The target is the probable transcription termination protein NusA from Methanomicrobiales, or possibly one domain of it.

Target sequence: MERTIGFKERRYIEELRILTRATALDCIIDERFERVVYVIRQGDMGLAIGKKGENIRRLQNVLGKKVEMVEYADDIRQFISNMFKPAEVTGIEDAEKAGTVNIVVRQKGDLGVAIGKGGATIEKARLLLRRYHGLEIVDVRQEEKPVGQQ

Starting minibinder sequence: DDDDDEEYFENVLSYAREMRGNRRALRIAIRIYLYWMQDDDDDDDGAGLSRIANLVFAAANGELDDDEIDELLDLLQRRLERRRRRRRR

This is the structural model for those sequences.
Amino acid sequence: MERTIGFKERRYIEELRILTRATALDCIIDERFERVVYVIRQGDMGLAIGKKGENIRRLQNVLGKKVEMVEYADDIRQFISNMFKPAEVTGIEDAEKAGTVNIVVRQKGDLGVAIGKGGATIEKARLLLRRYHGLEIVDVRQEEKPVGQQ
Amino acid sequence: DDDDDEEYFENVLSYAREMRGNRRALRIAIRIYLYWMQDDDDDDDGAGLSRIANLVFAAANGELDDDEIDELLDLLQRRLERRRRRRRR
């Protein structure tokens, strides 16, 4: 396991635990999108967010940064699906180069949702998938449907 | 419904603008944009499409400088704005 957590990120993990009682497995400070991304232990999302989002808002106020949370999953397909919510991910395909993948979504509109404003969603997913699985996302595609014979 | 398409185009264009120094991100954004535009039969600006196609080829080959990338993104934005106005009328 080659993931490391810096001093500042460990402090943010502790702030989350103090404020919410949830456990974060990881914390990434994403300067480009001016956010902190937590990877939350499976089952702790409700605690982390809080009733009507009160905990995540309080945490954002304390940190002075936007906070995003992704629920961890041992299953890579579920973890990727969690990264892209609310876009509906239907699959992950090996791309041509070893270590690269395409993300497959169900609907045409899911393409834009998977990208997110300014690319915030896809870049979060690229960061996490690189960090946790050593894979690089190289495309997002709509699930193919048979072409009509007419 | 149709407003969904406009919002999702904006996400793709904003991605291209945010990440224009990253060839992979730019390629992803432009491919998705063109994939969406292939279904838009209401657009009859042939000269605009030819210019966009040429710039896309150059971008895919890493041949655009920052000014040319900005030109491409401006063309894509203007095209989206024209589509928006037509659908509002």

Nothing here is measured in a laboratory: the structures and the effects of mutations are all computational predictions.

The first step mutates binder tyrosine 8 to serine and asparagine 22 to aspartate, for a predicted gain. In helix 1, Tyr8 lies against the target's Gly109, Gly112 and Val113, whereas the smaller Ser8 hydrogen bonds to the Gly109 backbone. In the following loop, Asn22 only grazes target Arg126, while Asp22 forms a salt bridge with it, despite the nearby negative charge of target Glu123. Either mutation or both could be responsible, and both carry forward in the current lead.

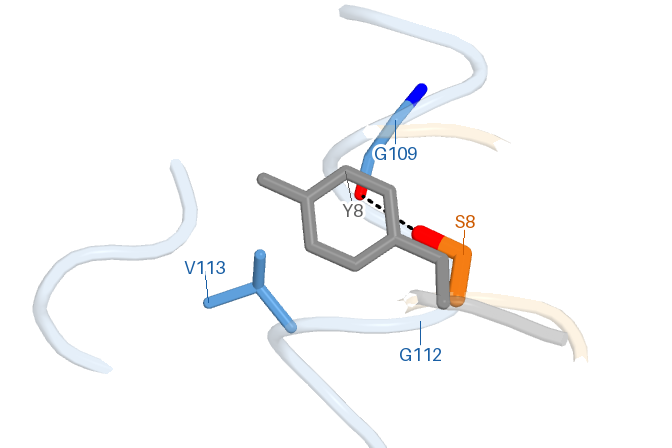
Tyrosine 8 to serine, with the old side chain in gray, the new one in orange, and target Gly109, Gly112 and Val113 in blue. In every panel, a dashed line is a polar contact in that particular model; a bond that most other predictions lack is treated as absent in the text.

Changing tryptophan 36 to leucine, in binder helix 2, is predicted to strengthen binding. Trp36 touches target Lys108, Leu111 and Gly112, of which Leu36 keeps only Lys108. Meanwhile, binder Ser8 gains a hydrogen bond to the target's Gly112 backbone, and binder Asn11 reaches target Ile115. Removing the bulky ring may let helix 1 settle more closely. This design becomes the current lead.

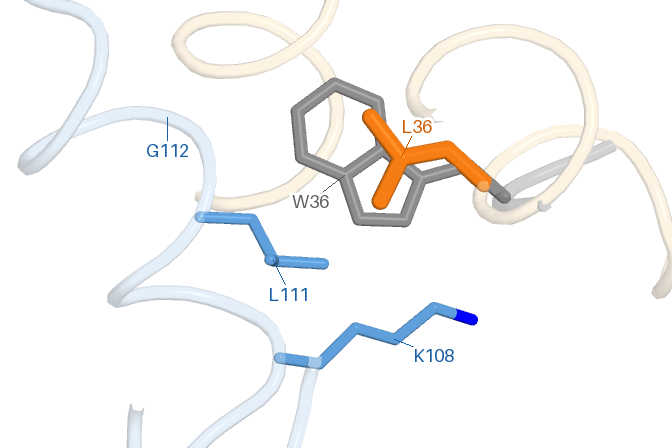
Tryptophan 36 to leucine, beside target Lys108, Leu111 and Gly112.

Mutating arginine 24 to glycine, also in helix 2, leaves predicted binding about the same. Arg24 rests against target Arg126, Glu136 and Val138 and forms a salt bridge with Glu136, while glycine merely brushes Arg126. Relief of repulsion between the arginines may offset the lost contacts. The current lead keeps Arg24.

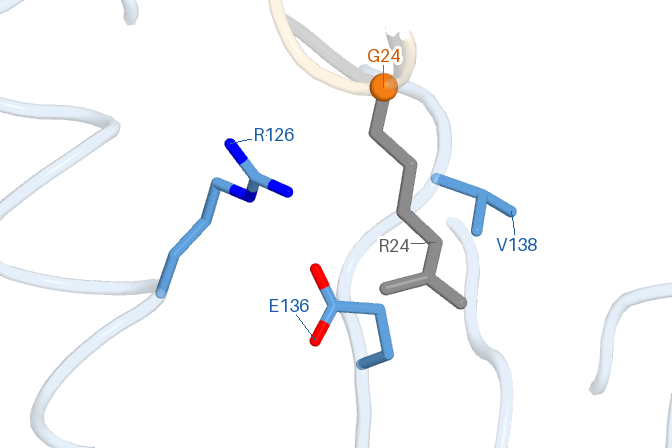
Arginine 24 to glycine, with target Arg126, Glu136 and Val138.

The next step, arginine 31 to tryptophan in helix 2, gives a large predicted loss. Arg31 lies along target Asp139, pairs with its charge and hydrogen bonds to the target's Val140 backbone. Tryptophan makes no stable contact, probably because a rigid, neutral ring cannot replace a flexible, positively charged donor at this strand. The mutation is dropped.

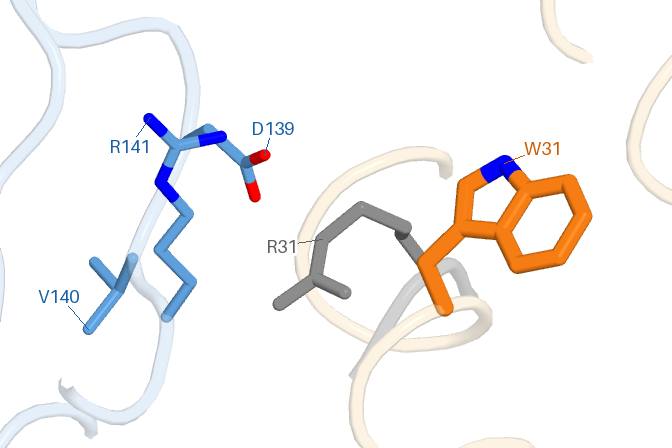
Arginine 31 to tryptophan, near target Asp139, Val140 and Arg141.

Together, tyrosine 15 to histidine and aspartate 22 to glutamine are predicted to weaken binding greatly. In helix 1, Tyr15 nestles among target Ile115, Gly118, Gly119, Ile122 and Glu123, and hydrogen bonds to Glu123. Histidine offers a smaller ring, and glutamine lacks the charge that pairs with target Arg126. The variant cannot be placed reliably on the target, and this step does not separate the two effects. Neither mutation is kept.

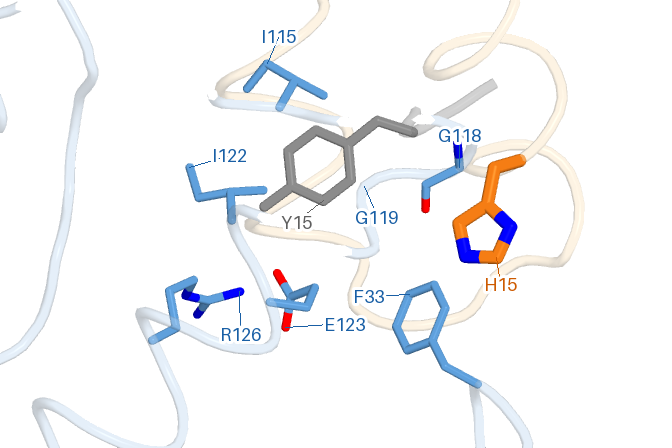
Tyrosine 15 to histidine, overlaid on the earlier pose with target Phe33, Ile115, Gly118, Gly119, Ile122, Glu123 and Arg126.

Lengthening asparagine 11 to glutamine in helix 1 brings a large predicted loss. Asn11 hydrogen bonds to the target's Gly112 backbone and sits against its Ile115 and Gly116. The variant has no dependable bound arrangement, but since the amide is retained, the extra methylene may simply be too much for a close backbone contact. Asn11 stays.

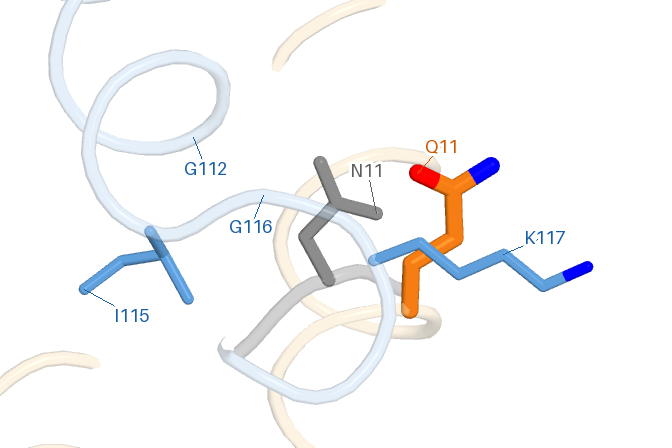
Asparagine 11 to glutamine, superimposed on the earlier pose beside target Gly112, Ile115, Gly116 and Lys117.

On its own, tyrosine 15 to histidine is predicted to weaken binding sharply. The binder's placement is uncertain even with Asp22 intact, so this mutation could suffice to explain the earlier paired loss. Histidine probably cannot both cover the patch around target Ile115 and Ile122 and reach Glu123. The current lead is unchanged.

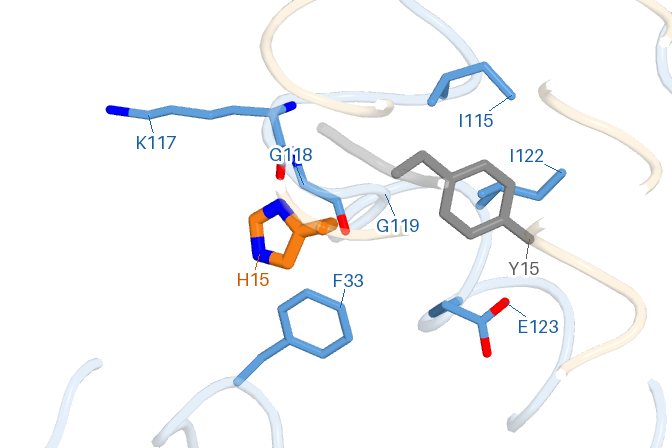
Tyrosine 15 to histidine, laid onto the earlier pose among target Phe33, Ile115, Lys117, Gly118, Gly119, Ile122 and Glu123.

With arginine 24 to alanine, the prediction hardly moves. Like glycine, alanine gives up the salt bridge to target Glu136 and the contact with Val138, and only skims Arg126. This suggests that Arg24 contributes little overall despite its contacts. Alanine is not adopted.

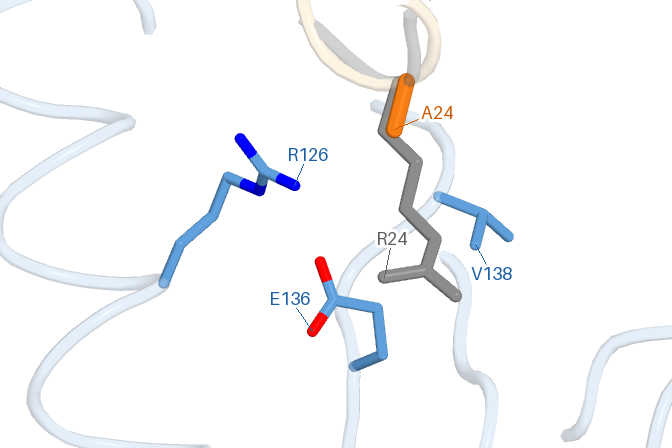
Arginine 24 to alanine, facing target Arg126, Glu136 and Val138.

Combining aspartate 5 to glutamate with asparagine 11 to tyrosine, both in helix 1, produces a large predicted loss. Asp5 has only a glancing contact with target Lys108, whereas Asn11 fits against the target backbone at Gly112. Crowding by tyrosine would agree with the glutamine result, but the variant's contacts are unresolved and a role for Glu5 cannot be excluded. Both mutations are discarded.

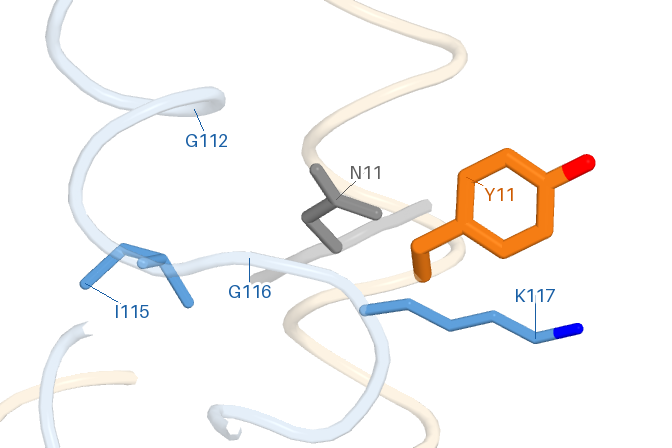
Asparagine 11 to tyrosine, overlaid on the earlier pose with target Gly112, Ile115, Gly116 and Lys117.

Back in helix 2, leucine 36 to phenylalanine is predicted to be neutral. Phe36 retains the contact with target Lys108 and adds Leu111, while binder Tyr35 also comes against Lys108. The additional packing brings no evident benefit, and Leu36 remains.

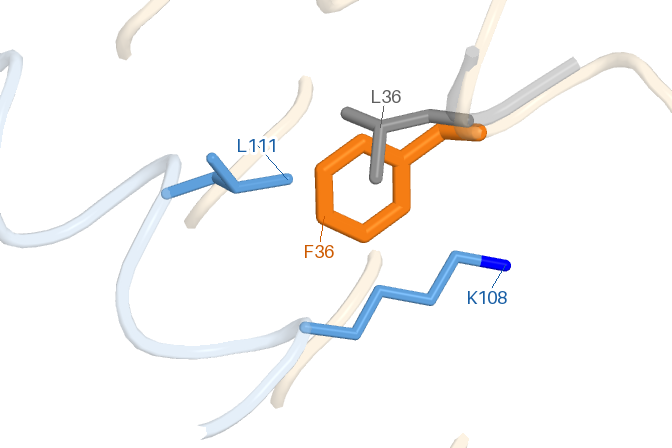
Leucine 36 to phenylalanine, beside target Lys108 and Leu111.

At the neighbouring position, tyrosine 35 to histidine has no appreciable predicted effect. Both rings lean on target Leu111 and hydrogen bond to Gln142, which may explain why histidine is tolerated here but not at binder position 15. The current lead retains Tyr35.

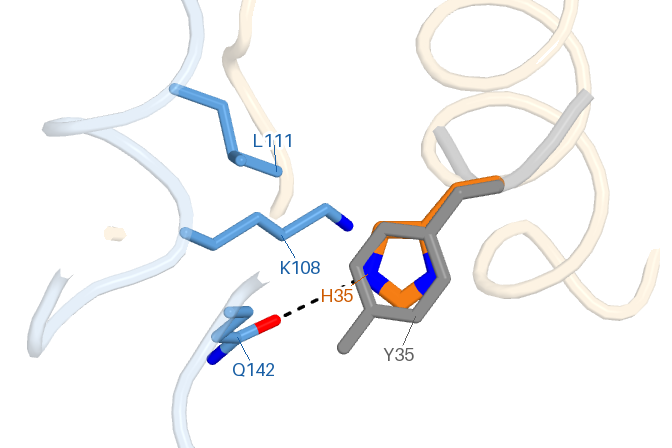
Tyrosine 35 to histidine, with target Lys108, Leu111 and Gln142.

Mutating leucine 36 to methionine leaves predicted binding level. Met36 still touches target Lys108, and binder Tyr35 joins it there. In helix 1, Ser8 loses its hydrogen bond to target Gly112, and Asn11 its contact with target Ile115. These shifts may cancel, or each may matter little. Methionine is not carried forward.

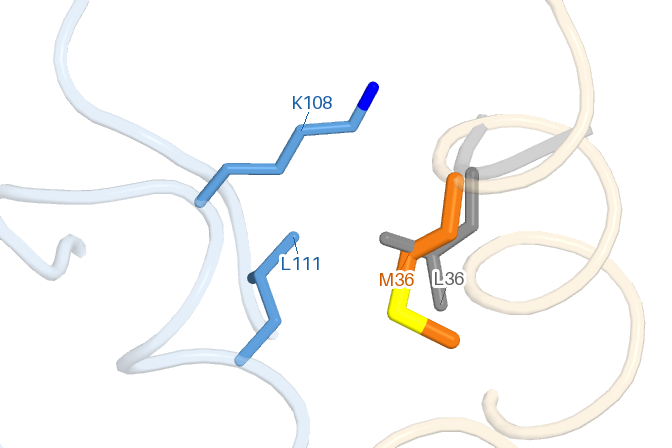
Leucine 36 to methionine, next to target Lys108 and Leu111.

In the binder loop, aspartate 22 to leucine causes a large predicted loss. Leucine cannot form the salt bridge to target Arg126, and no reliable pose emerges. A likely cost is placing a hydrophobic side chain beside the charges of target Glu123 and Arg126. Asp22 is kept.

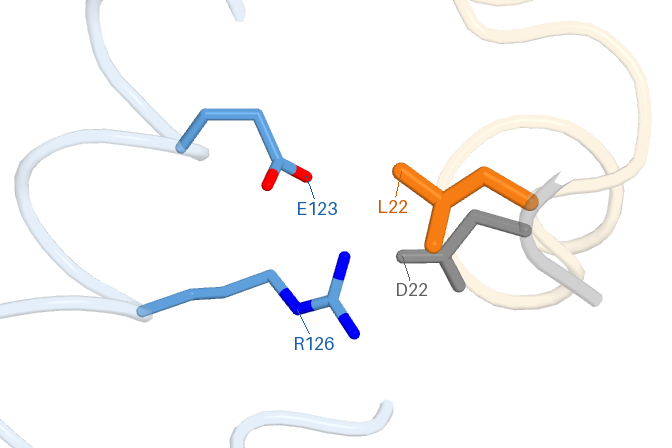
Aspartate 22 to leucine, superimposed on the earlier pose near target Glu123 and Arg126.

Changing tyrosine 15 to arginine is predicted to weaken binding severely. Arginine could in principle pair with target Glu123, yet the variant has no clear placement. Taken with the histidine result, this suggests that the target's glycine loop and flanking isoleucines suit the broad, flat ring of tyrosine. Tyr15 stays in the current lead.

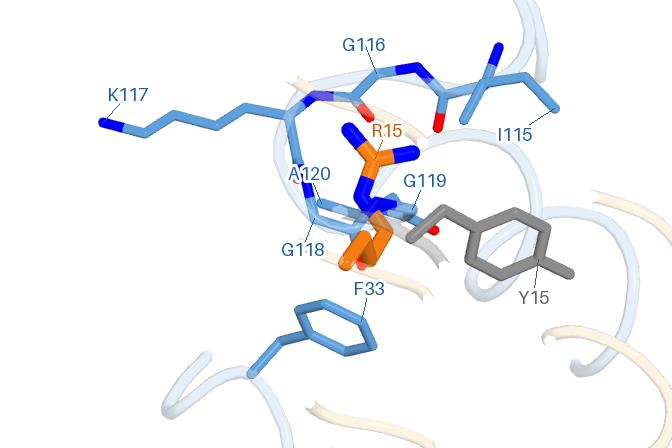
Tyrosine 15 to arginine, laid onto the earlier pose with target Phe33 and Ile115 through Ala120.

A charge reversal in helix 1, glutamate 18 to lysine, yields a predicted gain. Both side chains lie against target Phe33 and Gly118, but Lys18 adds a hydrogen bond to the backbone of target Arg32. The starting design's salt bridge from Glu18 to Arg32 is already absent before this step, which may make the reversal inexpensive. The new bond is a plausible source of the gain, although binder Ser8 loses its hydrogen bond to target Gly112, and binder Asn11 and Met19 lose contact with target Ile115 and Arg32, respectively. The Lys18 variant becomes the current lead.

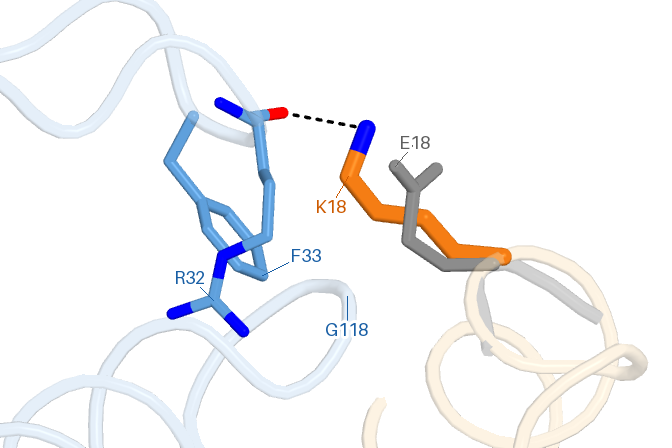
Glutamate 18 to lysine, beside target Arg32, Phe33 and Gly118.

Repeated in this background, arginine 24 to glycine again makes little predicted difference. The contacts with target Glu136 and Val138 disappear along with the close approach of like charges at Arg126, so the same balance may apply. The mutation is not retained.

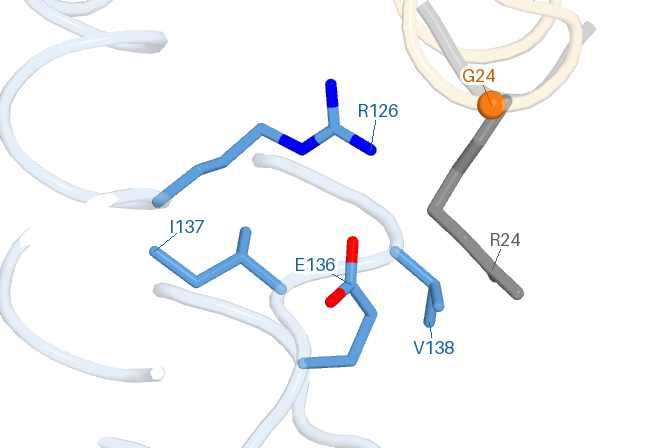
Arginine 24 to glycine, with target Arg126, Glu136, Ile137 and Val138.

The best design overall carries tyrosine 8 to serine, glutamate 18 to lysine, asparagine 22 to aspartate and tryptophan 36 to leucine. It shows a large predicted gain over the start, and its interface is modelled with confidence.

Final sequence: DDDDDEESFENVLSYARKMRGDRRALRIAIRIYLYLMQDDDDDDDGAGLSRIANLVFAAANGELDDDEIDELLDLLQRRLERRRRRRRR

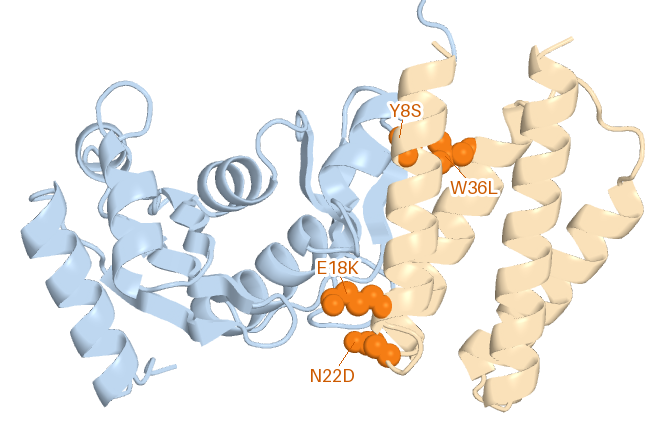
The whole final complex, with the target in pale blue, the binder in pale orange and the side chains that differ from the start as orange spheres.

The predictions favor a binder anchored at positions 11, 15, 22 and 31. These call for a short amide against the target's Gly112 backbone, a tyrosine across its Ile115 to Glu123 patch, an aspartate beside its Arg126, and an arginine engaging its Asp139 and Val140, respectively. Lysine is preferred to glutamate at binder position 18, while Ser8 is supported only in combination with Asp22. Binder Ser14, Met19, Ile28, Ile32 and Asp39 also contact the target, but their importance is untested.

Elsewhere on the binder, the predictions allow more freedom. Position 24 accepts glycine or alanine, position 35 accepts histidine, and position 36 does about equally well with leucine, methionine or phenylalanine. They argue against tryptophan at 31 or 36, a longer side chain at 11, histidine or arginine at 15, and a hydrophobic residue such as leucine at 22.